Researcher: The surface this antibody Fv covers is a patch of helices and loops, plus one strand residue, on an HMA domain-containing protein from Sphingobacteriales.

The target sequence is: MTHQPTEPNNVLVFKTSIVNEADRQKITEVLNGHTCIEQWHIDLDDCDKVLRVVTNELSAPSIIELVNQKGYLCVELL

The starting heavy (HC) and light (LC) variable domains are: VH: QVQLVQSGAEVKKPGASVKVSCKAFGYTYNSRKIHWVRQAPGQGLEWVGWINIKLDITNYAQKFQGRVTMTRDTSISTAYMELSRLRSDDTAVYYCARKQRGPKHKVIWGQGTMVTVSS VL: DIQMTQSPSSVSASVGDRVTIACRASESISSVLNWYQQRPGKAPQLLIYAASNLSSGVPSRFSGSGSGTDFTLTINSLQPEDFATYYCQQKWSPTLTFGGGTKLEIK

Predicted structure:
């Protein structure tokens, strides 16, 4: 019988208006500085500018609030 | 099983520095952030800061800016907190803490390191 | 840094009582608030995360509520093991802060 490590369980996915490296830099500061965000990635080559956030403690509305506060649109992709 | 084991108690004079270590043991997926929290005798909890051990990014509470440095050595699974220009009101138990990733939402605490600053 | 004000600073209660502890933030923290229990001589333990969610293994007599700036921890039907100090902590800001604590003592 083998024991498995505990796995991360919350990946939230969003369509955004984060379109270039200057936008990425603004969002990088907010996302890297947030205690409750484990990892994130934004795909600037995707037409939807998809943001993926790994978190166990933030809801999608809370992440939308963080992103909106920096001036970017953010809608959860379910 | 995940454990955080801290370095032993320290006695320092005012003006000195202290460096506390926090070594992680066990196989598990843990948050990338290691927090440091202190508690003076008979007092409440005080957040000192955190370090993201993958990105080597730190955030410190405002009162510790300029006096605290948090570092890590990933090769030995160890985080460090160094507090400089010590004064008597830095006397406290210093804890490291790390959130266990996953649905259980547990926080793992080190055993604490007593730092005593006396003249 | 966001200031967290807990009240009361201490409370005396009997086994079986219901106790409510308040925590107020100096500005909105959304719902990103933890509650911790600390027994004498021990490291703190997480009770509640994101204002209202019980950490694994925490008895259902504990509950949390609130959003924005005003939060409460409620303990229904106190048990002997619940006599401890309770702390709130906001995790919304890049810099985290604890409340001053509420010591729950046996009457």
């Amino acid at each position: 019988m083998t024991h498995q490590p505990t796995e991360p369980n919350n990946v939230l996915v969003f369509k955004t208006s984060i379109v270039n490296e200057a936008d990425r830099q603004k969002i990088t500061e907010v996302l890297n500085g947030h205690t409750c965000i484990e990892q994130w990635h934004i795909d600037l080559d995707d037409c939807d500018k998809v943001l993926r956030v790994v978190t166990n403690e933030l809801s999608a509305p809370s992440i939308i609030e963080l992103v909106n506060q920096k001036g970017y649109l953010c809608v959860e992709l379910l | 099983q995940v454990q955080l084991v801290q370095s032993g108690a320290e006695v320092k004079k005012p003006g000195a520095s202290v460096k506390v270590s926090c070594k992680a043991f066990g196989y598990t997926y843990n948050s990338r952030k290691i927090h440091w929290v202190r508690q003076a005798p008979g007092q409440g909890l005080e957040w000192v800061g955190w370090i993201n051990i993958k990105l080597d990014i730190t955030n410190y509470a405002q009162k510790f800016q300029g006096r605290v440095t948090m570092t890590r050595d990933t090769s030995i699974s160890t985080a460090y907190m160094e507090l400089s220009r010590l004064r008597s009101d830095d006397t406290a138990v210093y804890y490291c803490a790390r959130k266990q990733r996953g649905p259980k939402h547990k926080v793992i605490w080190g055993q604490g390191t007593m730092v005593t600053v006396s003249s | 840094d966001i200031q967290m004000t807990q009240s009361p600073s201490s409370v005396s209660a009997s086994v079986g009582d219901r106790v409510t502890i308040a925590c107020r933030a100096s500005e909105s923290i959304s719902s990103v608030l933890n509650w911790y229990q600390q027994r004498p001589g021990k490291a703190p333990q997480l009770l509640i995360y994101a204002a209202s969610n019980l950490s694994s293994g925490v008895p259902s007599r504990f509950s949390g509520s609130g959003s924005g700036t005003d939060f409460t921890l409620t303990i229904n039907s106190l048990q002997p093991e619940d006599f401890a100090t309770y702390y709130c902590q906001q995790k919304w800001s890049p810099t985290l802060t604890f409340g001053g604590g509420t010591k729950l003592e046996i009457k």

Modeller: Numbering is sequential along each chain, not by an antibody scheme. None of these binders has been made or tested; structures and outcomes alike are predictions.

Researcher: Take W to Q at HC position 50, in CDR-H2. True or false: it is predicted to bind about as well as the start?

Modeller: False; predicted binding is far worse. HC W50 lies against target G33 and T35 and hydrogen-bonds to T35. The glutamine variant cannot be placed reliably, which suggests the broad ring helps seat the antibody on this loop. The start remains the working design.

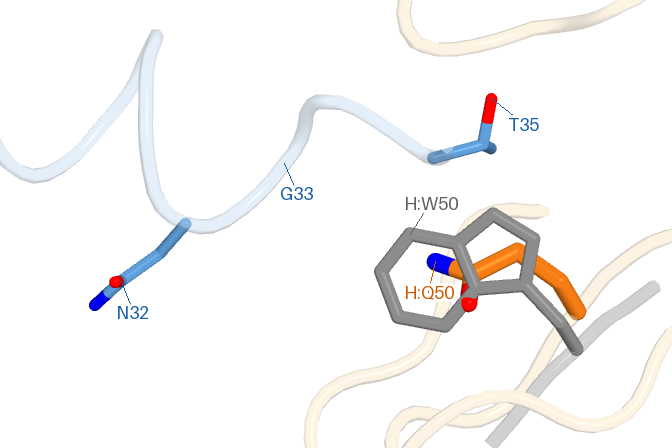
W to Q at HC position 50, with the old side chain gray, the new one orange, and target N32, G33 and T35 blue. The close-ups each come from a single predicted structure, whose polar contacts are dashed; a bond that most other predictions lack is treated as absent in the text.

Researcher: Does K to I at HC position 33, in CDR-H1, damage binding?

Modeller: No, predicted binding improves, and this becomes the working design. Isoleucine keeps lysine's contact with target T35 but gives up its hydrogen bond to the target I37 backbone. HC W50 and N59 also lose hydrogen bonds. A nonpolar neighbour for threonine's methyl group may be worth more than those bonds.

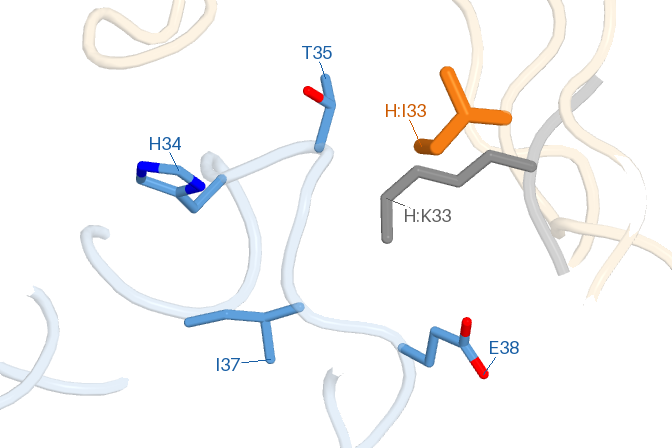
K to I at HC position 33, with target H34, T35, I37 and E38.

Researcher: After Y to E at HC position 29, how does the binder compare with the working design?

Modeller: It is predicted to bind comparably, and tyrosine stays. This CDR-H1 ring only grazes target P5, and glutamate finds no lasting partner, so little seems to be at stake.

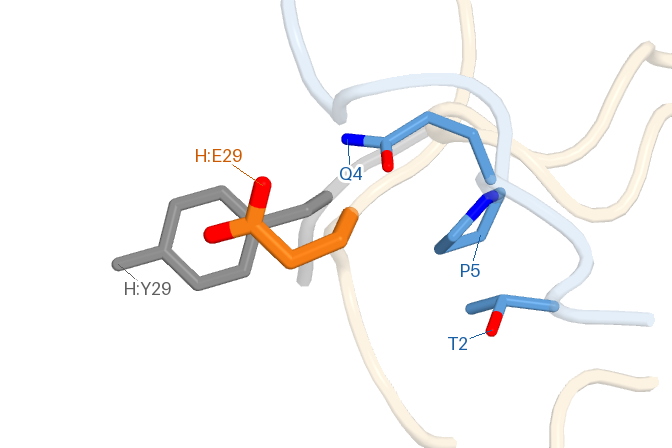
Y to E at HC position 29, with target T2, Q4 and P5.

Researcher: Combine I to R at HC position 33, L to N at HC position 55 and P to V at LC position 94. Is it true that binding stays level?

Modeller: No, it is modelled as far worse, so none is kept. HC R33 hydrogen-bonds to the backbone of target H34, T35 and I37. HC N55, in CDR-H2, loses leucine's contact with target N32, while LC V94, in CDR-L3, meets target G33 more fully than proline does. Burying arginine's charge may cost more than its bonds repay, but no single mutation can be blamed.

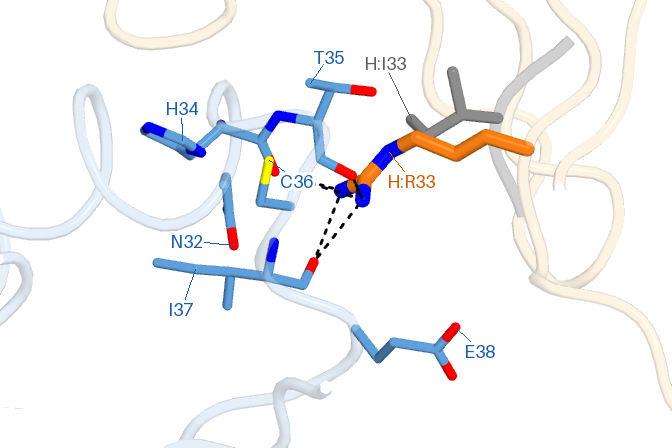
I to R at HC position 33, with target H34, T35 and I37.

Researcher: Does binding suffer with R to G at HC position 101, H to L at HC position 105 and S to F at LC position 30?

Modeller: It doesn't; computed binding improves, and all three enter the working design. In CDR-H3, HC G101 gives up arginine's salt bridge to target E38, and HC L105 rests against target E57, whereas histidine touches target N56 and bonds to its backbone. In CDR-L1, LC F30 trades serine's hydrogen bond to target S62 for contact across target P61, S62 and E65. Covering that helix plausibly helps, though this design cannot apportion the credit.

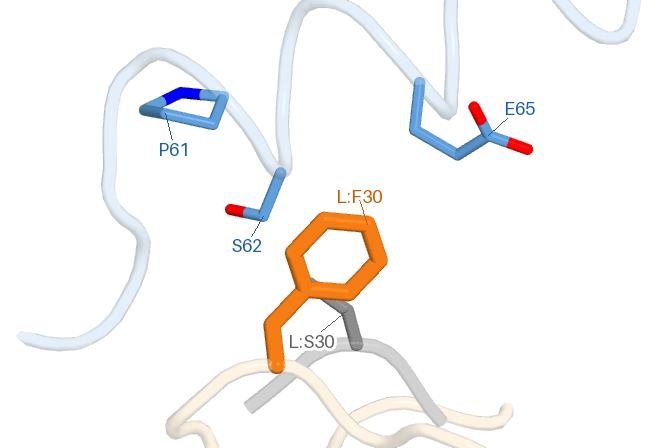
S to F at LC position 30, with target P61, S62 and E65.

Researcher: How does the binder fare following Y to W at LC position 49, in the framework?

Modeller: About the same in the predictions, so tyrosine is retained. Tryptophan presses against target N56 and E57, which tyrosine only brushes, but LC K91 loses contact with target T35. The changes may offset each other.

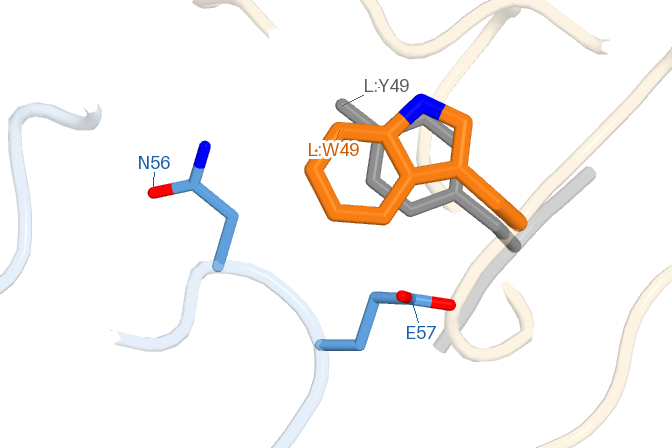
Y to W at LC position 49, with target N56 and E57.

Researcher: Consider H to V at HC position 35, F to V at LC position 30 and P to S at LC position 94. Binding is about equal: true or false?

Modeller: True, as modelled, and the working design stands. HC V35 loses histidine's packing and hydrogen bond with target T35, and LC V30 scarcely reaches target S62 and E65. LC S94, like proline, skims target G33. The contacts don't explain why these losses are tolerated.

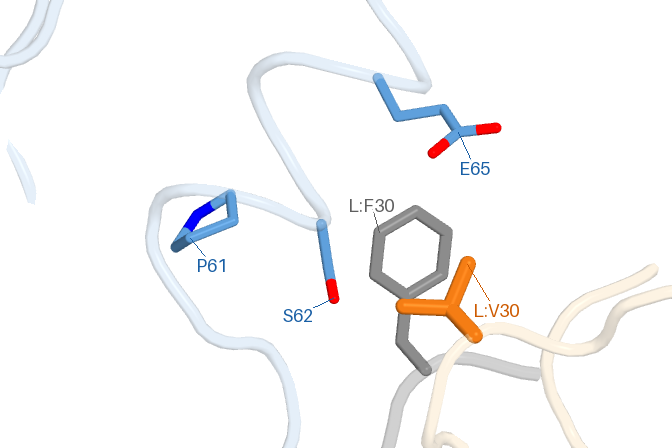
F to V at LC position 30, with target P61, S62 and E65.

Researcher: Assess whether I to F at HC position 33 harms binding.

Modeller: It doesn't; predicted binding improves, and phenylalanine is carried forward. Isoleucine contacts target T35, whereas the ring spans both H34 and T35. Target T35 loses its hydrogen bond with HC H35 and its contacts with LC K91 and L96, but wider nonpolar coverage of the loop apparently outweighs that.

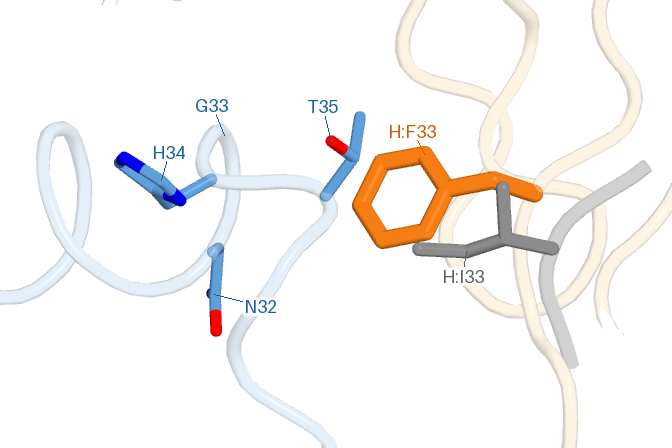
I to F at HC position 33, with target N32, G33, H34 and T35.

Researcher: Where does A to H at LC position 50, in CDR-L2, leave the binder?

Modeller: It is expected to bind worse, so alanine stays. Alanine sits against target E57; histidine instead meets target L58 and hydrogen-bonds to S62. Meanwhile LC F30 loses target P61 and S62, and LC W92 also loses target S62. The larger side chain seems to crowd its aromatic neighbours.

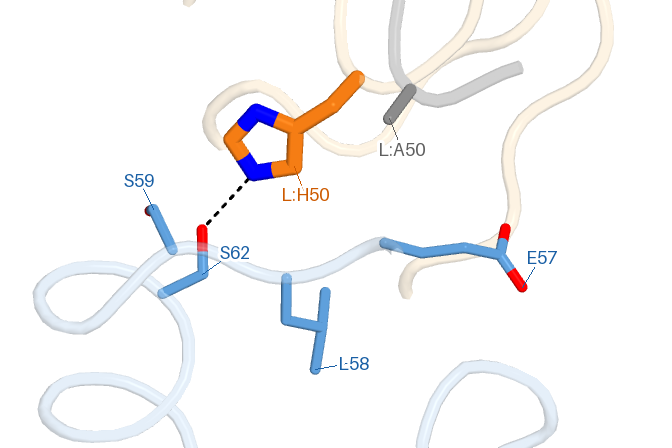
A to H at LC position 50, with target E57, L58, S59 and S62.

Researcher: True or false: K to R at HC position 104 leaves binding about the same?

Modeller: True, by prediction, and lysine is kept. Neither side chain holds a steady contact with the target from this CDR-H3 position, and the charge is conserved.

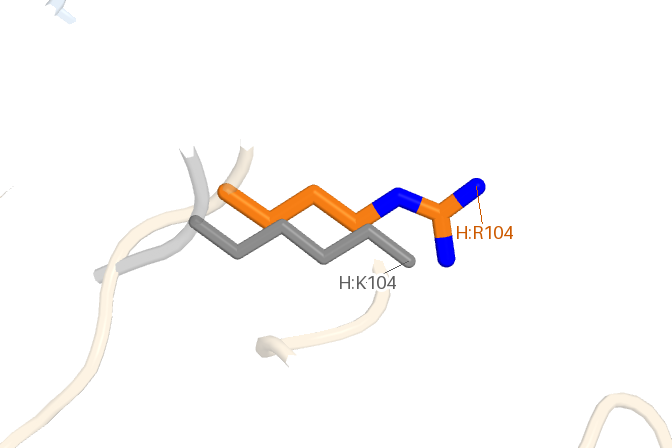
K to R at HC position 104, with no target residue near enough to draw.

Researcher: Is V to N at LC position 32, in CDR-L1, damaging?

Modeller: It is; modelled binding suffers, and valine stays. Valine nestles against target L58, while asparagine only grazes target E57, L58 and S62. LC F30 also loses target P61, and LC A50 loses target E57. A polar amide is probably a poor partner for leucine.

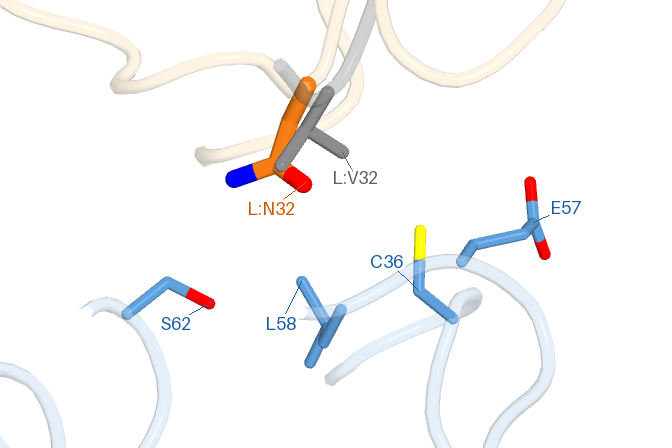
V to N at LC position 32, with target C36, E57, L58 and S62.

Researcher: Following W to Q at HC position 50, K to W at HC position 99 and K to T at LC position 91, how does binding compare?

Modeller: It is predicted to be far worse, and all three are dropped. In the working design, HC W50 covers target G33 and T35. HC K99 forms salt bridges with target E38 and E57, and LC K91 with target E57. The variant has no dependable bound structure. Removing both positive charges could hurt, but the HC position 50 mutation is already very damaging alone, so the lysines' share is unknown.

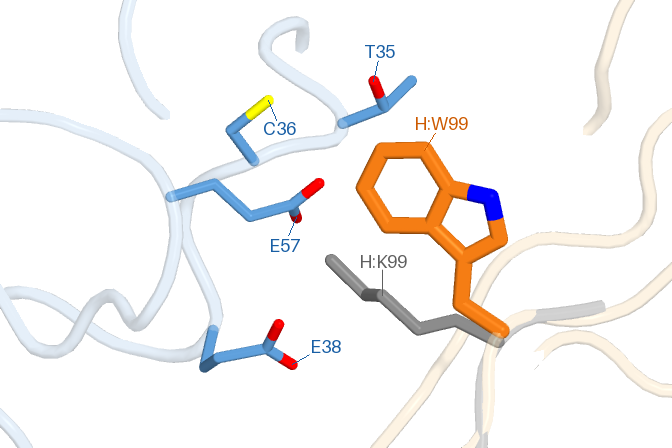
K to W at HC position 99, laid onto the earlier design's pose, with target T35, C36, E38 and E57.

Researcher: Suppose L to I at HC position 55 matches the working design. Does that claim hold?

Modeller: Yes, computed binding is about equal, and leucine remains. Both isomers lean on target N32. A new hydrogen bond from HC N52 to that residue's backbone brings no evident gain.

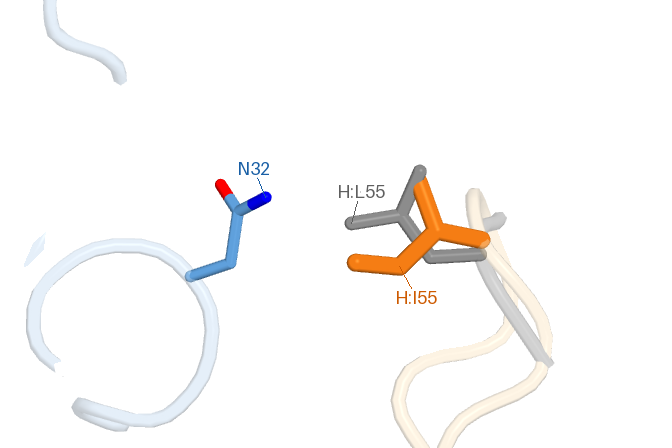
L to I at HC position 55, with target N32.

Researcher: Does A to Y at LC position 50 weaken binding?

Modeller: It does in the predictions, so alanine is kept. Tyrosine exchanges alanine's contact with target E57 for target L58, S59 and S62, hydrogen-bonding to both serines. As with histidine, LC F30 loses target P61 and S62, which again points to crowding.

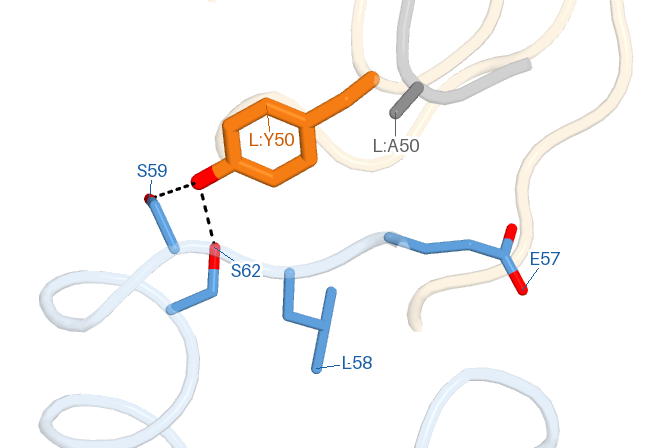
A to Y at LC position 50, with target E57, L58, S59 and S62.

Researcher: How does the binder compare after F to S at LC position 30?

Modeller: It is predicted to bind worse, and phenylalanine stays. Serine regains its hydrogen bond to target S62 but loses the ring's packing across target P61, S62 and E65. This single mutation isolates the ring's benefit over serine. Valine is tolerated here alongside other mutations, so nonpolar character may matter more than aromaticity.

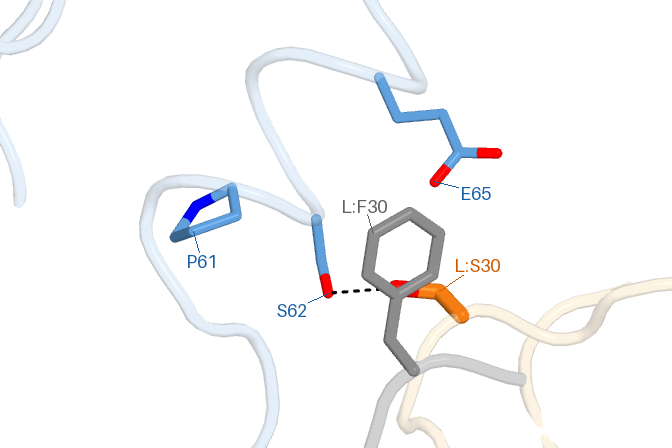
F to S at LC position 30, with target P61, S62 and E65.

Researcher: Which design comes out best overall?

Modeller: The one with K to F at HC position 33, R to G at HC position 101, H to L at HC position 105 and S to F at LC position 30. It is predicted to bind far better than the start, with a confidently modelled interface.

Its sequence is: VH: QVQLVQSGAEVKKPGASVKVSCKAFGYTYNSRFIHWVRQAPGQGLEWVGWINIKLDITNYAQKFQGRVTMTRDTSISTAYMELSRLRSDDTAVYYCARKQGGPKLKVIWGQGTMVTVSS VL: DIQMTQSPSSVSASVGDRVTIACRASESIFSVLNWYQQRPGKAPQLLIYAASNLSSGVPSRFSGSGSGTDFTLTINSLQPEDFATYYCQQKWSPTLTFGGGTKLEIK

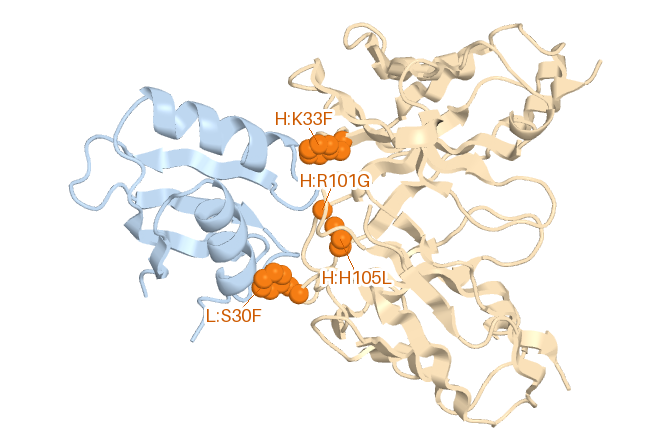
The whole final complex, with the target pale blue, the binder pale orange and side chains that differ from the start as orange spheres.

Researcher: What does this target want from a binder?

Modeller: The predictions favor aromatic rings at HC positions 33 and 50, around target G33 to T35, and leucine or isoleucine at HC position 55 against target N32. Across target L58 to L66, they favor nonpolar cover from LC F30 and V32, alongside LC W92, which is never varied. Lysines at HC position 99 and LC position 91 complement the target's glutamates, though neither is changed alone.

They disfavor bulk at LC position 50, glutamine at HC position 50, small polar residues at LC positions 30 and 32, and probably positive charge at HC position 33. On this surface, they generally reward well-fitted nonpolar packing over extra hydrogen bonds.